Minibinder variants against a Knr4/Smi1-like domain-containing protein

Target, a Knr4/Smi1-like domain-containing protein from Actinomycetes: MFSMLAESIENLWLEVERLSRPVASLRVPGVGAEQVENAFGAPIPSDVVEWFGWCNGVSYRPGQVQDDAALIPGYEPLSVRDAAGVKASYGDGDPVLGDRWIPLLGTGGGDFYAAVYEPSSPSSRVASVMIGGESRMAYESVEQMVNAFRNFFRTGVFFIADDGTLDADDDLWISSETGSGPEIA

Starting binder, 70 residues: MSVDEIYFRIRNKLARIIRKIFKEDLKNDPRSALAYHDPNSPWYKYKKARKDANEILRKILKKLREEEKK

The two are predicted to dock like this:
Amino acid sequence: MFSMLAESIENLWLEVERLSRPVASLRVPGVGAEQVENAFGAPIPSDVVEWFGWCNGVSYRPGQVQDDAALIPGYEPLSVRDAAGVKASYGDGDPVLGDRWIPLLGTGGGDFYAAVYEPSSPSSRVASVMIGGESRMAYESVEQMVNAFRNFFRTGVFFIADDGTLDADDDLWISSETGSGPEIA
Amino acid sequence: MSVDEIYFRIRNKLARIIRKIFKEDLKNDPRSALAYHDPNSPWYKYKKARKDANEILRKILKKLREEEKK
Repeated sequence: MFSMLAESIENLWLEVERLSRPVASLRVPGVGAEQVENAFGAPIPSDVVEWFGWCNGVSYRPGQVQDDAALIPGYEPLSVRDAAGVKASYGDGDPVLGDRWIPLLGTGGGDFYAAVYEPSSPSSRVASVMIGGESRMAYESVEQMVNAFRNFFRTGVFFIADDGTLDADDDLWISSETGSGPEIA
Repeated sequence: MSVDEIYFRIRNKLARIIRKIFKEDLKNDPRSALAYHDPNSPWYKYKKARKDANEILRKILKKLREEEKK
């Protein structure tokens, strides 16, 4: 079954492939809803299930650096296991995250994007979390986040730096997420 | 540009600078729960550097916000 989120993810992935990003060959195939539910407790929003159904993290090969695993600058897609580990390590009490949240992308350094949801909701909002700082709600849905990342690739907000690494125009990236930047669609 | 927007932009830039500093140390070091708790692990050091930098910036932001309120 093809959903709007699945189409959005495919469109983002085409940008990753167009730029010959190493993560394209490191992606671990996704998992089913049962594995996600076992890790985080049912019910899980369908957009989170679809996200992990597309990708269960990355598999580093010898000699590869974190940039090789990055889907967007600095962030790699998390496996269900790694997302559970990030959540457990971060702990409770973040007022932006509340009790029901699941990390999706992370830097390995304590920064991540997390789906934040209400019981029985079919979709999630997305928070940006940076350890030591204040969390913020960055996107209204996982689909909105994915479309924004695709647009950042298409418009050059995400770009390949002279040293071959995936980099970003941080001013445009942050202004877009705080509501002062361009429209996503 | 607001103080908050300036803060978020600097935080993102500093995050990537710190990642570049640790790039070679993080190479080939498998991520595990133990790596985040071992002070000698490159992943622990990277996490701590990010946390310390963000906390310093957050304290600076708090002072700047107080200066804006008159």

The site on the target includes an acidic stretch around D167, D170 and D171, the nonpolar side chains M130, I131 and I174, and loops around Y60 to V65 and T107 to G110. The binder meets it with two helices and the loop between them. All structures here, and all gains, losses and ties in binding, are computed rather than measured.

Each variant makes one edit to the parent sequence, meaning the best design up to that point, and is compared with it. Edits are always on the binder.

Against the target, the R16Y form is predicted to perform worse than the parent sequence. R16, in the binder's first helix, forms salt bridges with target D167 and D170, and with tyrosine there the complex cannot be modelled reliably. A neutral ring is probably a poor substitute for a positive charge beside two carboxylates.

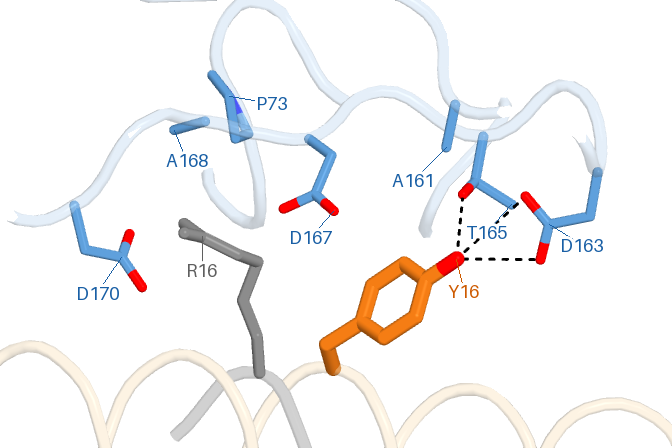
R16Y near target D167, A168 and D170, with the old side chain in gray, the new one in orange and target residues in blue. The close-ups each come from a single predicted structure, whose polar contacts are dashed; the discussion ignores those that don't recur across predictions.

If R16S is made, binding is expected to be poorer. Serine is too short to reach as arginine does, and again no dependable placement emerges. Since a large and a small neutral residue both fall short, the lost charge is the likely common cause. R16 stays.

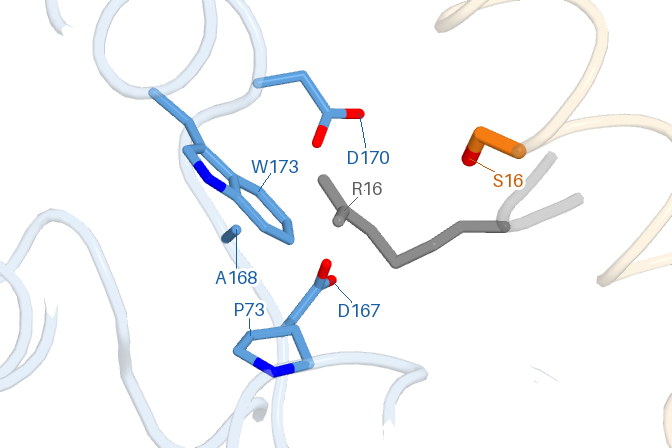
R16S near target D167, D170 and W173.

With A15S, predicted affinity increases relative to the parent sequence. Neither residue holds a steady contact from this first-helix position, but the binder shifts. Its R11 and R19 gain hydrogen bonds to the backbone of target G109 and G74, while its R50 loses a salt bridge with target D111. The benefit seems indirect, and the contacts at position 15 do not explain it. A15S is carried forward.

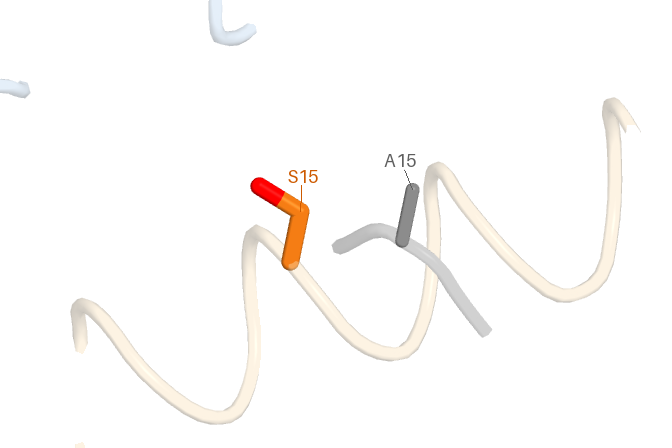
A15S, with no target residue close enough to be drawn.

The K23E form is predicted to perform far worse than the parent sequence. K23, in the first helix, rests against target V65, and the glutamate variant has no trustworthy pose. Target D163 is nearby, so reversing the charge plausibly introduces repulsion.

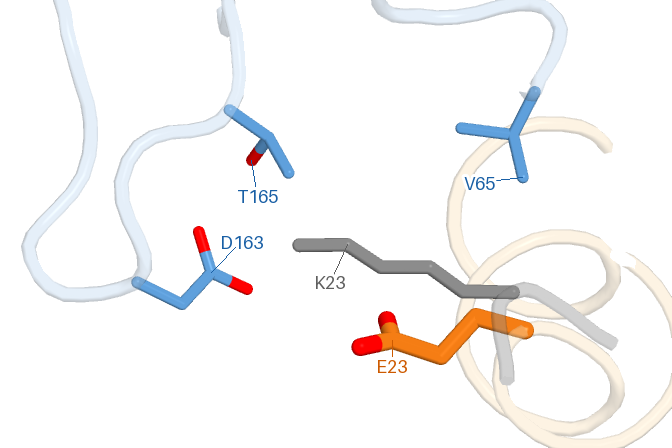
K23E laid onto the parent's pose, near target V65, D163 and T165.

If R31K is made, modelled binding is much poorer. R31 lies in the binder's loop against target Y60, and in the starting design it also pairs with target E76 and D82. With lysine, the binder's placement becomes uncertain. The charge is unchanged, which suggests that arginine's reach or its flat guanidinium group, well suited to lying on an aromatic ring, is what matters.

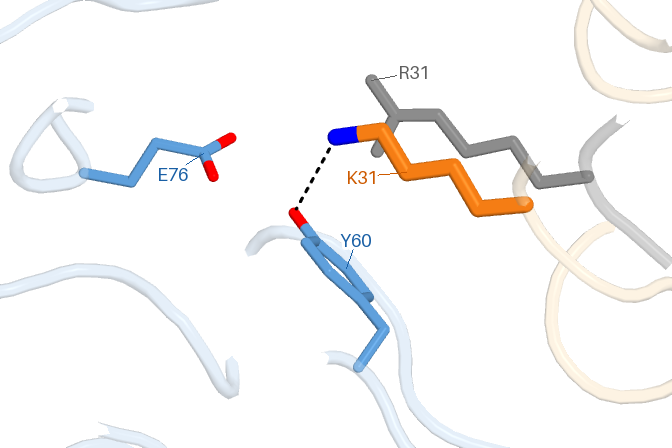
R31K near target Y60 and E76.

R50A raises predicted affinity above that of the parent sequence. R50, in the second helix, only grazes target T107, G109 and D111, and alanine keeps just a faint contact with G109. Elsewhere, binder F8 gains contact with target R136 and binder N12 with target M130, while binder Y7 lets go of target I131 and G132. Trimming a long side chain that was doing little may let the helices settle better. R50A is kept.

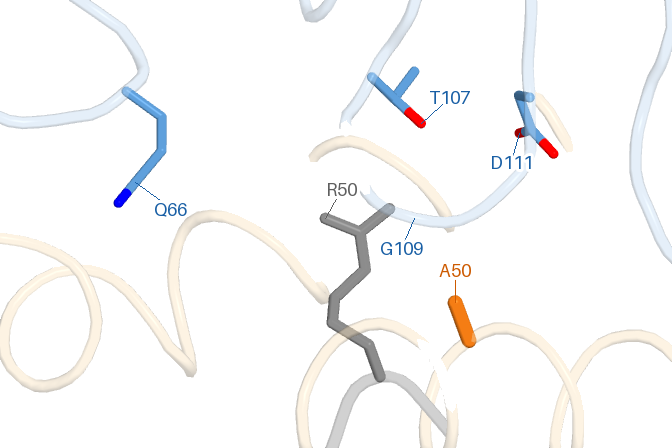
R50A near target T107, G109 and D111.

Against the target, the N12D form is predicted to perform far better than the parent sequence. N12, in the first helix, touches target M130, W173 and I174 and hydrogen bonds to D170. Aspartate stays against M130 and I174 and forms a salt bridge with target R136. The pose shifts, bringing binder Y7 and F8 onto target E134. The new charge pair probably outweighs the cost of sitting close to target E177. N12D joins the parent sequence.

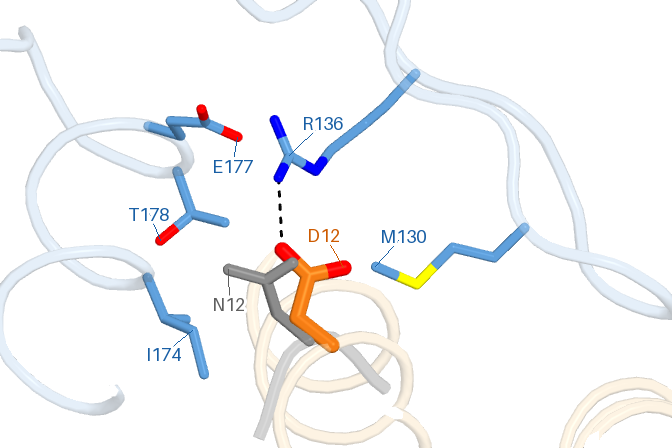
N12D, with the old binder laid onto the new pose, near target M130, R136, I174 and E177.

If R58K is made, binding is likely to be comparable. Both side chains lie along target G133 and E134 from the second helix, and lysine adds a hydrogen bond to the backbone of G132. Either long, positive residue appears to suit this loop, and the parent keeps R58.

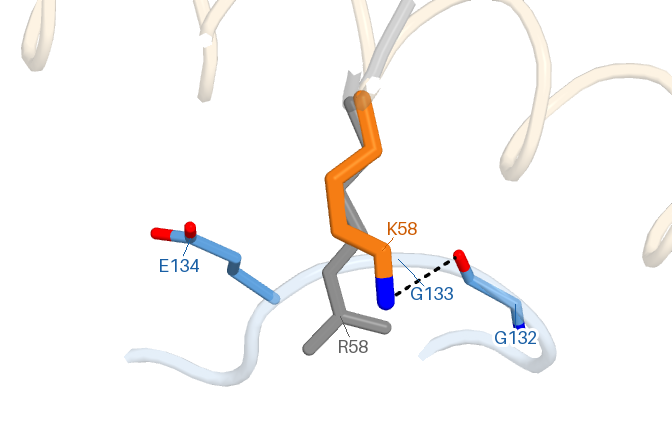
R58K near target G132, G133 and E134.

With Y46L, computed affinity roughly matches that of the parent sequence. Tyrosine and leucine both cover target G109 from the second helix, so the ring and hydroxyl seem dispensable for this contact. The edit is not adopted.

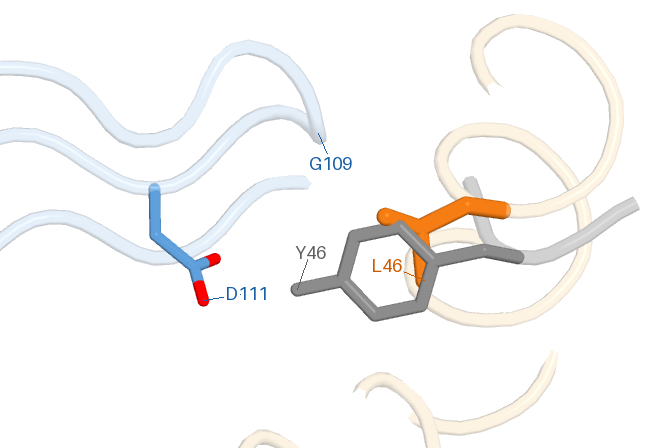
Y46L near target G109 and D111.

The D12Q form is predicted to perform far worse than the parent sequence. Glutamine gives up the salt bridge with target R136 and the contact with M130, lying instead against D170, W173 and I174. The binder moves, and its R11 loses a hydrogen bond to the backbone of target S128. Both neutral amides, asparagine and glutamine, trail aspartate by a wide margin, which points to the negative charge as the useful feature. D12 stays.

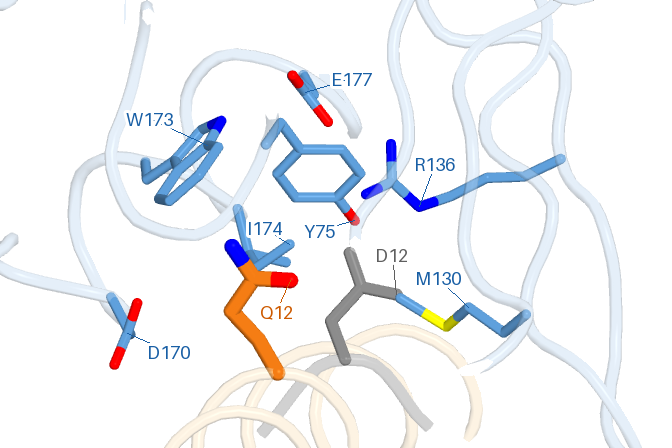
D12Q near target M130, R136, D170, W173 and I174.

If R11D is made, binding is expected to be much poorer. R11, in the first helix, hydrogen bonds to the side chain and backbone of target S128 and the backbone of E134, and lies on M130, although it is close to the like charge of R136. Aspartate turns that repulsion into a salt bridge and still bonds to E134, but loses S128 and M130, and the pose shifts. A second acid for R136 apparently cannot replace arginine's reach and hydrogen bonds, so R11 remains.

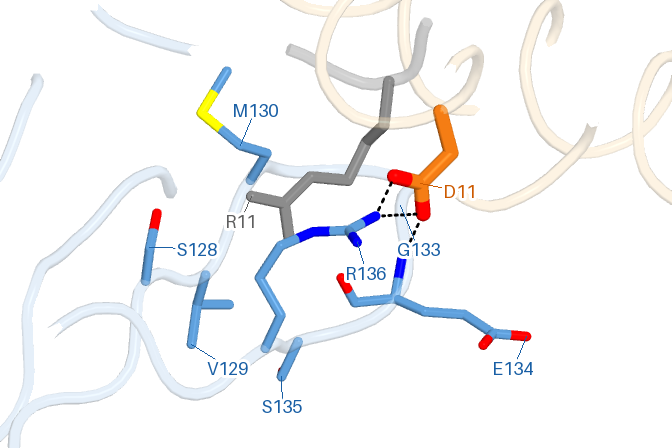
R11D near target S128, M130, E134 and R136.

K23L leaves predicted affinity about level with the parent sequence. In the current pose, K23 forms a salt bridge with target D163 and a hydrogen bond with T165. Leucine holds no steady contact, while binder K20 picks up a salt bridge with target D167, perhaps compensating. The earlier loss with K23E, though in a different parent, thus looks more like a penalty for negative charge than a need for lysine. K23 is retained.

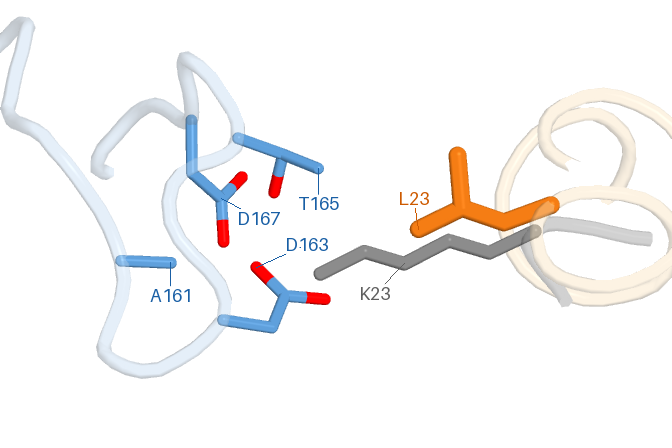
K23L near target D163, T165 and D167.

Against the target, the R9I form is modelled as on a par with the parent sequence. R9, in the first helix, leans on target I174, S175 and T178, and isoleucine keeps I174 and T178. The position seems to offer mainly nonpolar contact, which arginine's aliphatic stem already supplies, and R9 stays.

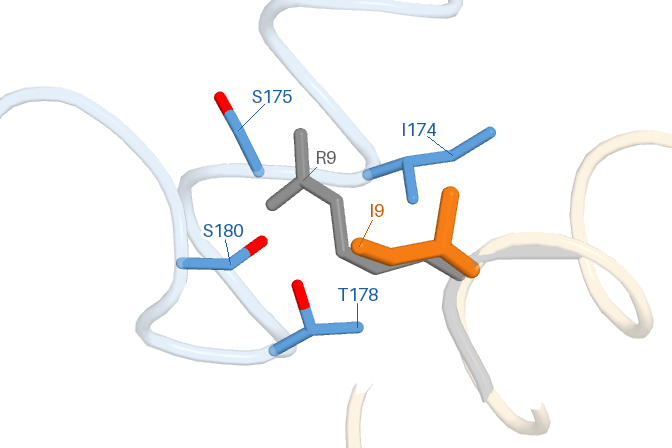
R9I near target I174, S175 and T178.

If R65F is made, binding is likely to be similar. R65, late in the second helix, forms a salt bridge with target E134, whereas phenylalanine finds no lasting partner. Binder R58 gains a hydrogen bond to the backbone of target G132. The lost bridge may count for little at the edge of the interface, and the parent is unchanged.

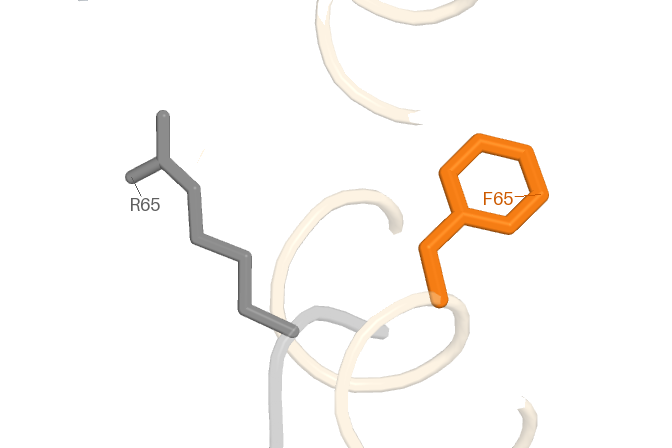
R65F, with the old binder laid onto the new pose and no target residue close enough to be drawn.

With K51P, predicted affinity falls far below that of the parent sequence. K51 lies against target I131, and the proline variant cannot be placed with any confidence. Proline lacks the backbone NH needed for helical hydrogen bonding, so it probably distorts the second helix.

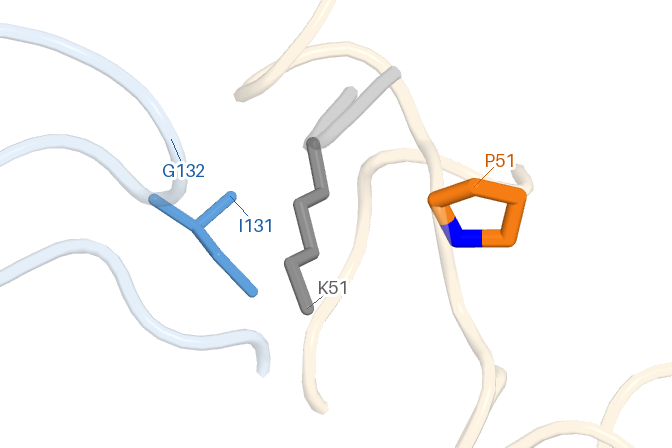
K51P laid onto the parent's pose, near target I131 and G132.

The K51W form is predicted to perform about as well as the parent sequence. Tryptophan keeps the contact with target I131 and extends to G132, which binder E55 stops touching. Its tolerance suggests that proline's problem is the backbone, not the loss of lysine's charge. K51 stays.

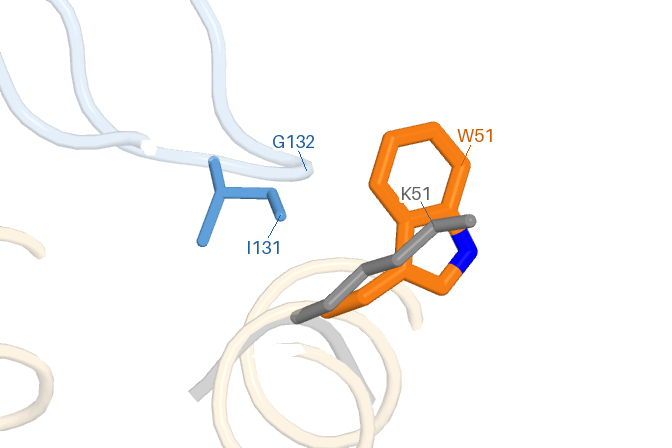
K51W near target I131 and G132.

If R19Q is made, binding is expected to be better. R19, in the first helix, hydrogen bonds to target Q66, while glutamine settles against G74. Binder L26 now makes a backbone-to-backbone hydrogen bond with Q66, and binder R16 and K20 gain salt bridges with target D167, although a few contacts with target M130, I131 and G133 are lost. The shorter, neutral side chain may allow its neighbours a closer fit. R19Q is carried forward.

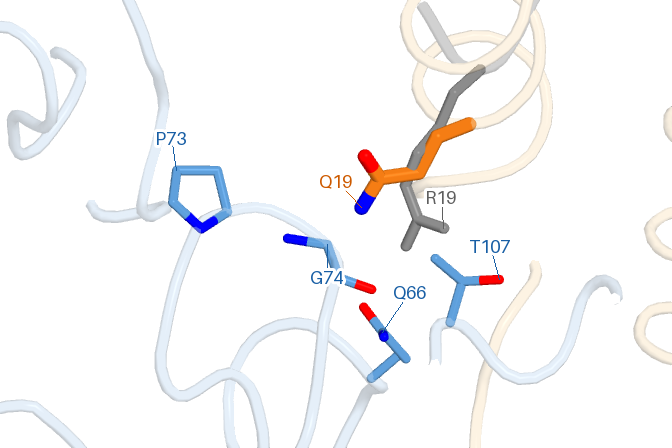
R19Q near target Q66, P73 and G74.

With E55Q, computed affinity is essentially that of the parent sequence. Both residues touch target G132 from the second helix, so the charge appears unimportant there. E55 is retained.

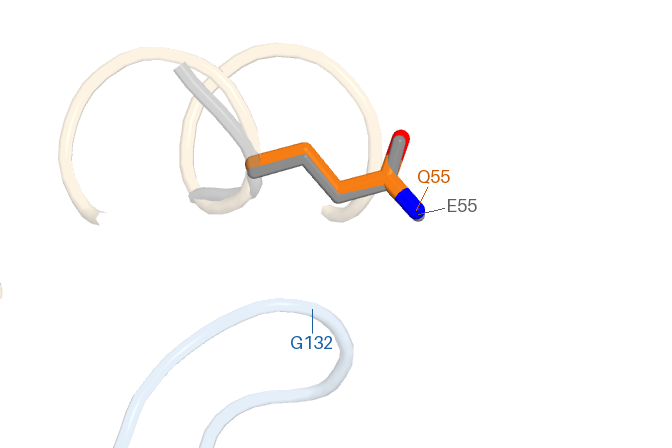
E55Q near target G132.

The best design overall combines A15S, R50A, N12D and R19Q. It is predicted to bind far better than the starting binder, and its interface is modelled with confidence.

Final binder: MSVDEIYFRIRDKLSRIIQKIFKEDLKNDPRSALAYHDPNSPWYKYKKAAKDANEILRKILKKLREEEKK

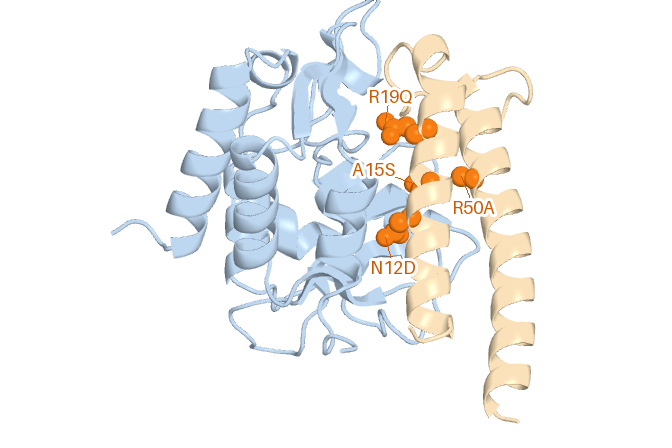
The final complex, with the target in pale blue, the binder in pale orange and the side chains that differ from the start as orange spheres.

The predictions favor a first helix whose charges are matched locally to the target, even though much of the site is acidic. Binder position 12 wants aspartate to pair with target R136. Beside it, position 11 wants arginine, reaching target S128, M130 and the E134 backbone, and position 16 wants arginine facing target D167 and D170. In the loop, position 31 favors arginine even over lysine, and pairs with target E76 and D82 in the final model.

Modest side chains are favored at three other binder positions: serine at 15, which in the final model hydrogen bonds to target D111 and touches M130, glutamine at 19 against target G74, and alanine at 50. Positions 9, 46, 55, 58 and 65 each accept the one substitute tried, while 23 accepts leucine and 51 tryptophan, all without predicted gain. The changes to avoid, by these predictions, are an acid at 11 or 23, a neutral amide at 12, a neutral replacement at 16, lysine at 31 and proline at 51 in the second helix.